A tryptophan on a loop marks the binding site on this NUDIX hydrolase from Burkholderia. The site also takes in a strand bearing leucine, glutamine and phenylalanine, and a short helical stretch beyond it. The binder is a 64-residue miniprotein with two helices joined by a loop. All structures and binding outcomes here are computational predictions, not measurements.

Target sequence: MCPRLNSAGITERATTICRSQESVLLVARTASRWTLPGGIIKSDESPAEAASRELEEETGLIGLKLTYAFQFIGPSKLHYIFVTDVPTQSDLRPGKEISLCQWFRYVDVQSLPTGTPTPKIVDRLYNHSCANATDSLAIGV

Starting binder: DAEYYFKKFLKYFKLAAIYSRIIKDYRREGISKGNKQYEEIVKYFKKAMKKAIYYYKIYKKLLQ

Backbone model:
Amino acid sequence: MCPRLNSAGITERATTICRSQESVLLVARTASRWTLPGGIIKSDESPAEAASRELEEETGLIGLKLTYAFQFIGPSKLHYIFVTDVPTQSDLRPGKEISLCQWFRYVDVQSLPTGTPTPKIVDRLYNHSCANATDSLAIGV
Amino acid sequence: DAEYYFKKFLKYFKLAAIYSRIIKDYRREGISKGNKQYEEIVKYFKKAMKKAIYYYKIYKKLLQ
Repeated sequence: MCPRLNSAGITERATTICRSQESVLLVARTASRWTLPGGIIKSDESPAEAASRELEEETGLIGLKLTYAFQFIGPSKLHYIFVTDVPTQSDLRPGKEISLCQWFRYVDVQSLPTGTPTPKIVDRLYNHSCANATDSLAIGV
Repeated sequence: DAEYYFKKFLKYFKLAAIYSRIIKDYRREGISKGNKQYEEIVKYFKKAMKKAIYYYKIYKKLLQ
């Protein structure tokens, strides 16, 4: 597999925030931390194609509309972040090297043993939505 | 110092509480012993509790 690099030689990844009822989907490898579903973008695929492929490989979820949300720049990686809403009762099938798929309330993500960018990525999406919801609040501040 | 270990205890106690809530949700849905995902969450819960107890014991010693 040949990783997709940008012009600065930084590895590019596609990552998906799956949402259901105020929860986000995280995956865990054996003896490892919780992460968002995702992986390295291959040289012959788009970020959207990589996000969809990794989501199916790791969780078994297919046929979902993935909407591009933002880029997240980590220490050595560029993440293309996608969002999708997952119907309740969707079956999860951990695959590839994933041992467990689990829904967590988004507010609990900061308390989990996670990889470095995961809590920041989730926080950016949530705070963006909250900021938009409260942008026009004008009570005596 | 004692404050550091108390903060570590609280961290792992809170993590154990998150896993405990998930375990209760599984049980409410009739999912329990024998289910692979249930068993893995129980392992994560036990690991978090072990760490919480470890840091609490250190905290208590420093208060003496």

In the starting model, the binder's first helix sets Leu15, Ile18, Tyr19, Arg21, Ile22 and Tyr26 against the target surface around Phe104. Its second helix brings Gln37, Glu40, Ile41 and Tyr44 to the target's Trp34 and Leu100. Each variant is built on and compared with the reference, the best design so far, which is initially the starting binder.

What happens when the binder takes the swaps Ile18Tyr and Glu40Trp? The modelled interaction gets much weaker. In the reference, Ile18 rests against the target's Phe104, Asp108 and Leu112, while Glu40 lies along its Leu100. The variant cannot be placed reliably, so its contacts are unknown. Both new side chains are large aromatics, and either might crowd a space that suits a smaller group.

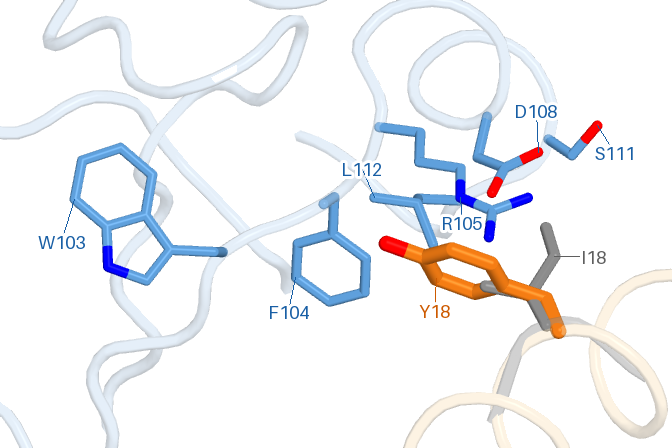
Ile18Tyr is overlaid on the reference pose, with the old side chain gray, the new one orange, and target residues including Phe104, Asp108 and Leu112 blue. Dashes in these pictures mark polar contacts in a single prediction; only those that persist from model to model count as bonds in the text.

How does Ile18Glu fare together with Gln37Met? This variant is inferior by the score, and its position on the target is uncertain. Glutamate puts a negative charge where isoleucine meets the target's nonpolar Phe104 and Leu112 and its acidic Asp108, so repulsion and the cost of shedding water are plausible penalties. The second-helix swap may contribute too, since Gln37 normally touches target Leu100.

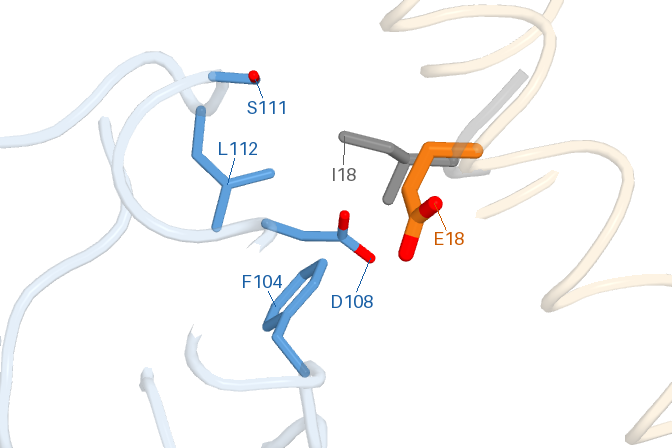
Ile18Glu appears on the reference pose beside target Phe104, Asp108, Ser111 and Leu112.

What follows from Ile18Ala and Tyr19Ala, at neighboring positions on the first helix? The result is far inferior by the score, with no dependable bound structure. In the reference, both residues touch target Phe104, and Tyr19 also forms a hydrogen bond with target Trp34. Alanine's methyl group can neither fill the same space nor make that bond, so the pair probably leaves a hollow in the interface.

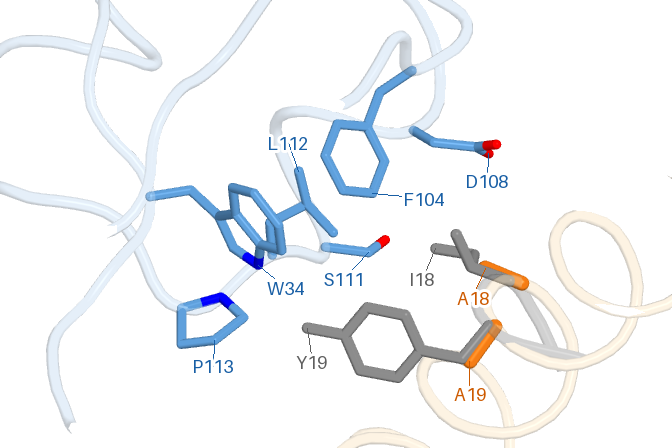
Ile18Ala and Tyr19Ala are laid onto the reference pose near target Trp34, Phe104 and Leu112.

What if the same positions receive Ile18Phe and Tyr19Ile? The modelled interaction weakens greatly, and no trustworthy pose emerges. The pair stays hydrophobic, but the aromatic ring and the branched chain trade places, and isoleucine cannot hydrogen-bond to target Trp34. This suggests that the surface around target Phe104 needs particular shapes or a polar partner as well as a greasy covering.

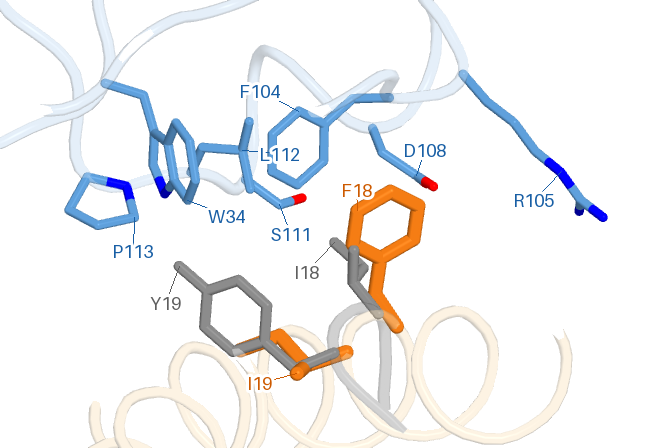
Ile18Phe and Tyr19Ile are superimposed on the reference pose with target Trp34, Phe104, Asp108 and Leu112.

How does the first helix respond to Lys14Tyr with Ile18His? By the score, the variant is inferior by a wide margin. Lys14 only grazes target Ser111 in the reference, whereas Ile18 is well engaged. A flat, polar histidine ring may be a poor partner for target Phe104 and Leu112, although the binder's placement is unresolved and the two swaps cannot be separated.

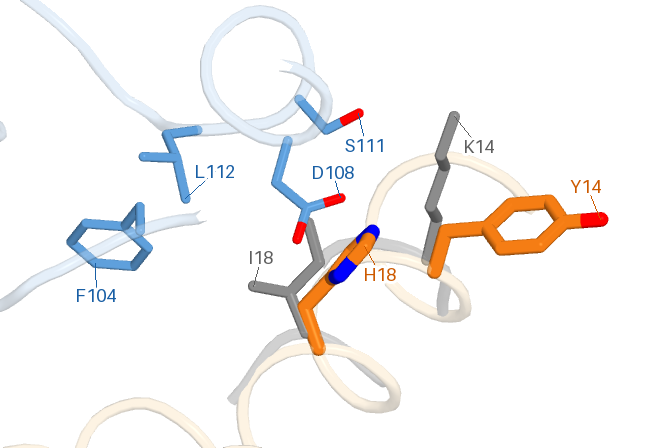
Lys14Tyr and Ile18His are drawn on the reference pose with target Phe104, Asp108, Ser111 and Leu112.

What comes of one swap in each helix, Ile22Leu and Ile41His? The modelled interaction becomes far weaker, and the prediction does not settle on a pose. In the reference, Ile22 lies against target Gln102 and Phe104, and Ile41 against target Trp34 and Leu100. Leucine keeps isoleucine's volume but moves its branch, while histidine brings polarity to a nonpolar contact. Either could spoil the fit.

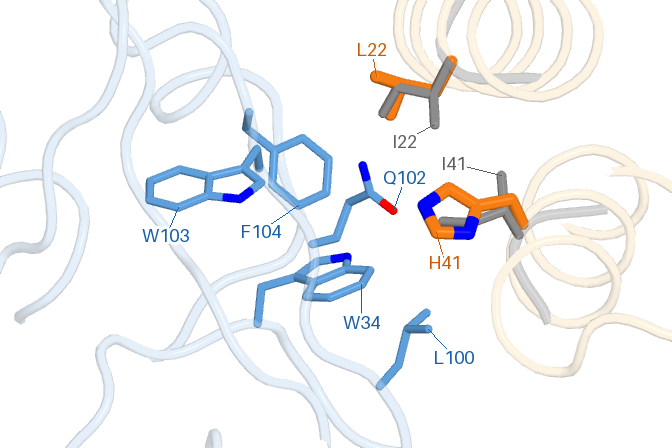
Ile22Leu and Ile41His are placed on the reference pose near target Trp34, Leu100, Gln102 and Phe104.

Where does Ile18Tyr lead when paired with Tyr19Leu? It gives a design that is greatly inferior by the score. With no reliable new structure, the explanation rests on the old one: tyrosine may be too bulky beside target Phe104 and Leu112, and leucine has no group to hydrogen-bond with target Trp34. Ile18Tyr has now done poorly with two different partners, which casts suspicion on it without isolating it.

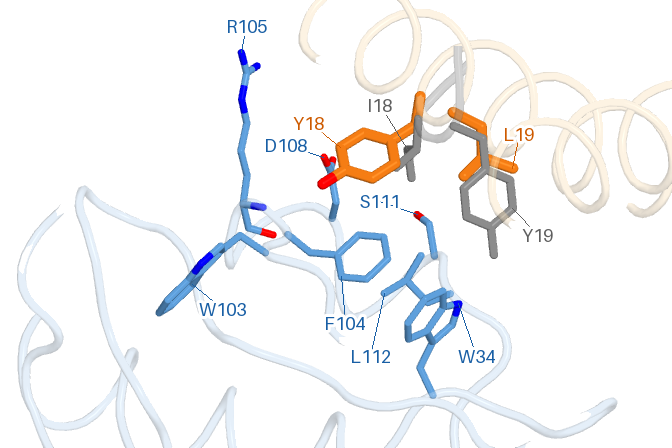
Ile18Tyr and Tyr19Leu are overlaid on the reference pose among target Trp34, Phe104, Asp108 and Leu112.

What is the effect of Arg21Gln with Tyr44Ser? The score is about level, and the reference stays. On the first helix, Arg21 forms a salt bridge with target Asp108 but also sits near the positive target Arg105. On the second, Tyr44 leans on target Trp34. Neither replacement keeps a steady contact, and the binder adopts a different pose. Losing a repulsion may offset losing an attraction, but the changed pose makes this weak evidence about the original contacts.

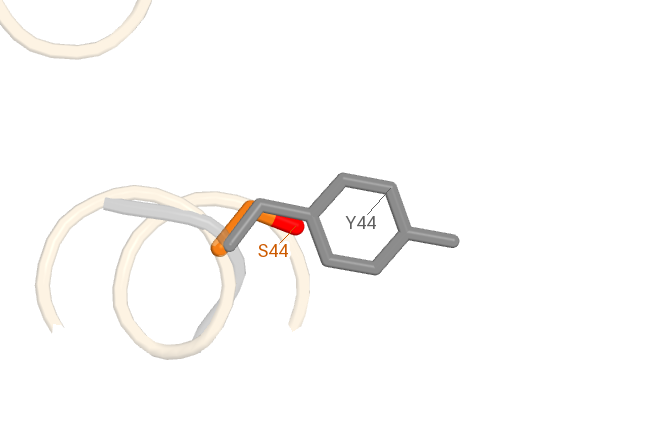
Tyr44Ser is shown with the old binder laid onto the new pose and no target residue close enough to draw.

How do the valine swaps Arg21Val and Ile41Val turn out? They make the modelled interaction much weaker and leave the bound arrangement in doubt. Val21 cannot form the salt bridge to target Asp108, and Val41 has one carbon fewer with which to reach target Trp34 and Leu100. Since the Arg21Gln variant also lacks the bridge yet holds level, the shorter side chain at 41 or valine's low helix propensity may matter here.

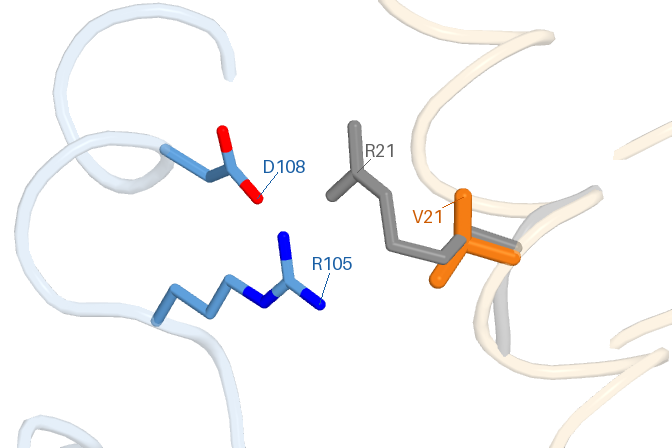
Arg21Val is set on the reference pose next to target Arg105 and Asp108.

What do Tyr19Leu and Tyr26Phe do on the first helix? The variant is far inferior by the score and has no convincing pose. In the reference, Tyr19 hydrogen-bonds to target Trp34 and Tyr26 to target Gln102. Neither new side chain can do so, and leucine also gives up the ring that meets target Phe104. These polar contacts may help hold the helix in register, though their separate worth is unknown.

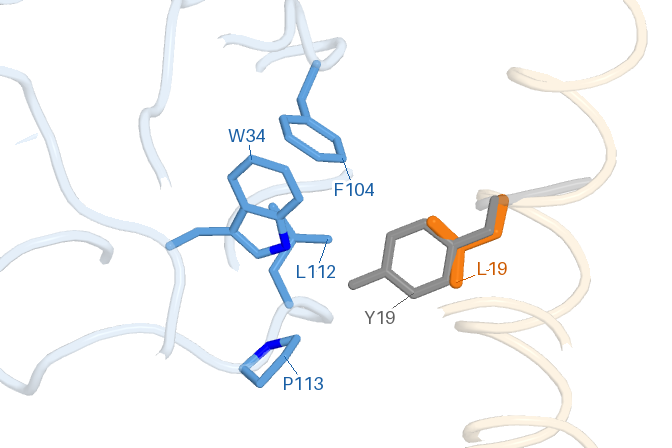
Tyr19Leu is superimposed on the reference pose with target Trp34, Phe104, Leu112 and Pro113.

What about Ser20Phe in the first helix and Tyr56Phe in the second? The modelled interaction gets stronger, and both swaps pass into the new reference. Neither position makes a lasting contact with the target before or after, so contacts do not explain the gain. Phenylalanine favors a helix more than serine does, and both swaps add hydrophobic character, so an effect on the binder's own fold is possible.

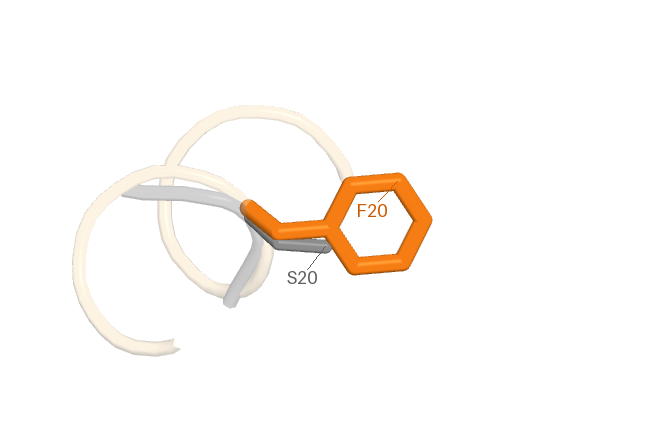
Ser20Phe is shown with no target residue near enough to draw.

How does this reference take Tyr44Leu and Lys46Phe, both on the second helix? The modelled interaction is essentially unchanged, so the swaps are not kept. Tyr44 here rests on target Ala31 and Trp34 and hydrogen-bonds to the backbone of target Ser32. Leu44 merely brushes target Trp34 and Leu100, and binder Ile41 loses touch with Leu100. Position 46 has no steady contact either way. The tyrosine's contacts therefore seem dispensable, unless Phe46 compensates indirectly.

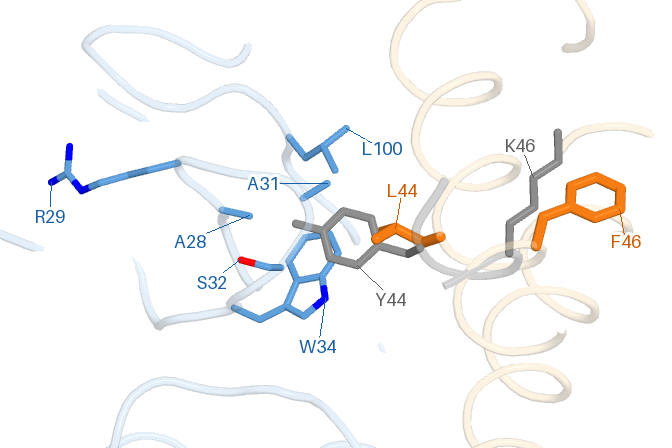
Tyr44Leu and Lys46Phe appear with target residues including Ala31, Ser32, Trp34 and Leu100.

What results from Lys14His combined with Ile18Asn? The design is much inferior by the score, and the binder cannot be positioned with confidence. In the current reference, Lys14 just reaches target Ser111, while Ile18 sits against target Phe104 and Asp108. Asparagine is polar and a poor helix former, so it plausibly sacrifices both nonpolar packing and local stability, though His14 may share the blame.

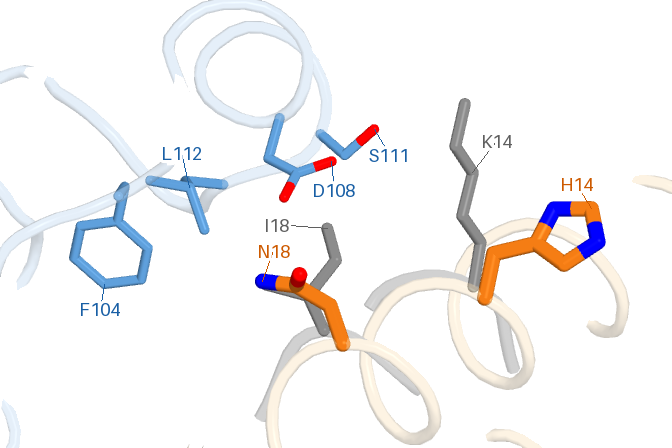
Lys14His and Ile18Asn are laid onto the reference pose beside target Phe104, Asp108, Ser111 and Leu112.

How does Glu3Leu, near the start of the first helix, combine with Tyr44Val? The variant is superior by the score and becomes the reference. Position 3 has no steady target contact in either form, and Val44 gives up the tyrosine's contacts with target Ala31, Ser32 and Trp34. Elsewhere, binder Gln37 gains a hydrogen bond to target Gln102, while binder Ile41 parts from target Leu100. A small resettling of the second helix could help, as could an effect of Leu3 on the fold, but neither swap can claim the gain alone.

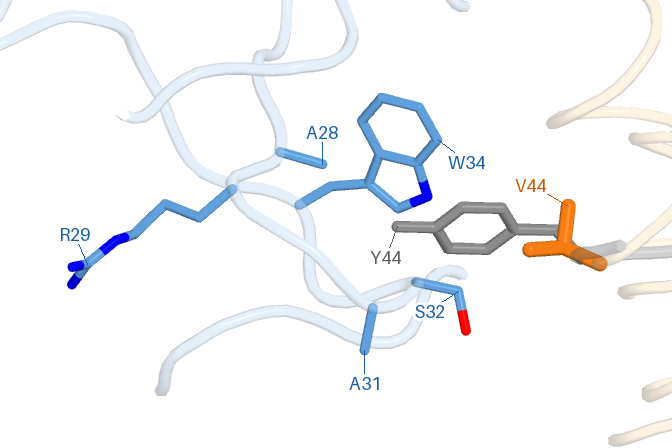
Tyr44Val is shown with target Ala28, Arg29, Ala31, Ser32 and Trp34.

What happens with Ile31Arg in the binder's loop and Val44Leu? The modelled interaction grows stronger, and both swaps are carried forward. Leu44 reaches far enough to skim target Trp34 and Leu100, while binder Gln37 loses its hydrogen bond to target Gln102, so that bond is evidently not essential. Position 31 makes no steady contact before or after. Light nonpolar packing may contribute, and arginine may suit the loop better if it faces water, but the contacts do not decide the matter.

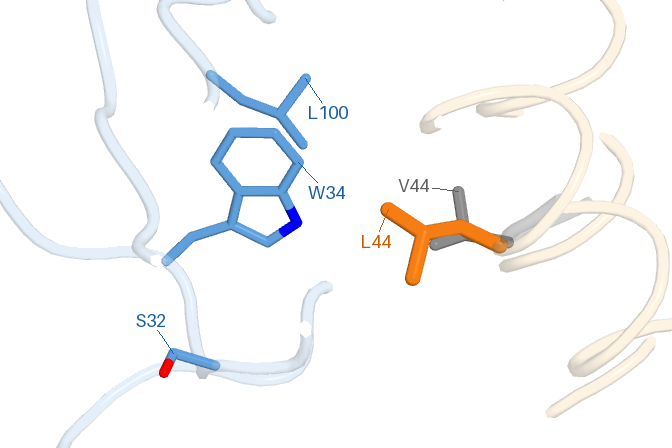
Val44Leu is drawn alongside target Ser32, Trp34 and Leu100.

How do the arginine swaps Lys14Arg and Glu40Arg compare with the reference? They are about even by the score and are not adopted. Lys14 now lies against target Ser111, a contact that Arg14 loses. Arg40 trades glutamate's packing on target Leu100 for contact with target Ser99 and a hydrogen bond to its backbone, while binder Ile41 regains Leu100. The gains and losses may simply cancel.

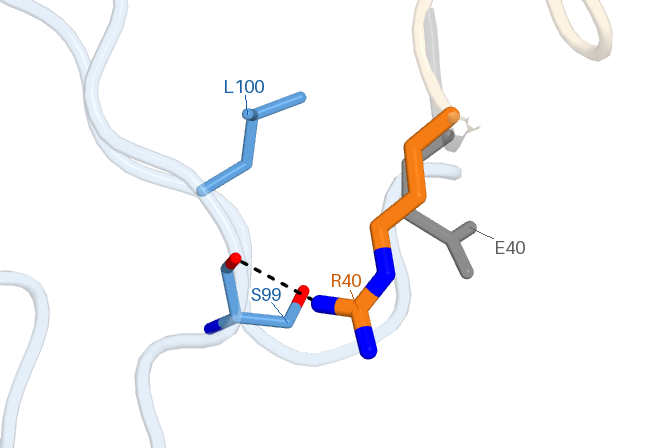
Glu40Arg appears with target Ser99 and Leu100.

The best design overall carries Glu3Leu, Ser20Phe, Ile31Arg, Tyr44Leu and Tyr56Phe. It is far superior to the starting binder by the score, and its interface is predicted with confidence.

Final binder: DALYYFKKFLKYFKLAAIYFRIIKDYRREGRSKGNKQYEEIVKLFKKAMKKAIYYFKIYKKLLQ

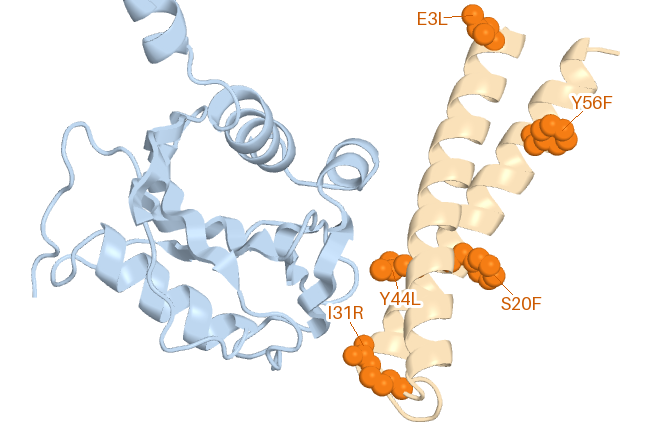
The whole final complex shows the target in pale blue, the binder in pale orange, and side chains that differ from the start as orange spheres.

The predictions favor a binder that preserves the first helix's contact face. That means nonpolar, branched Ile18 and Ile22 against target Phe104, Leu15 against target Leu112 and Pro113, and tyrosines at 19 and 26 to hydrogen-bond with target Trp34 and Gln102. Binder Arg21 pairs with target Asp108, though the need for that bridge is less clear. On the second helix, Ile41 covers target Trp34, Gln37 and Glu40 lie on target Leu100, and Gln37 also hydrogen-bonds to the backbone of target Cys101.

Because all swaps come in pairs, lessons about single positions remain inferences. Still, every variant that makes position 18 smaller, aromatic, polar or charged has a weaker modelled interaction, as does every one that alters Tyr19, Ile22, Tyr26 or Ile41, so those swaps are best avoided. The predicted gains come instead from variants changed at the margin, where position 44 accepts an aliphatic side chain, and at positions with no steady target contact.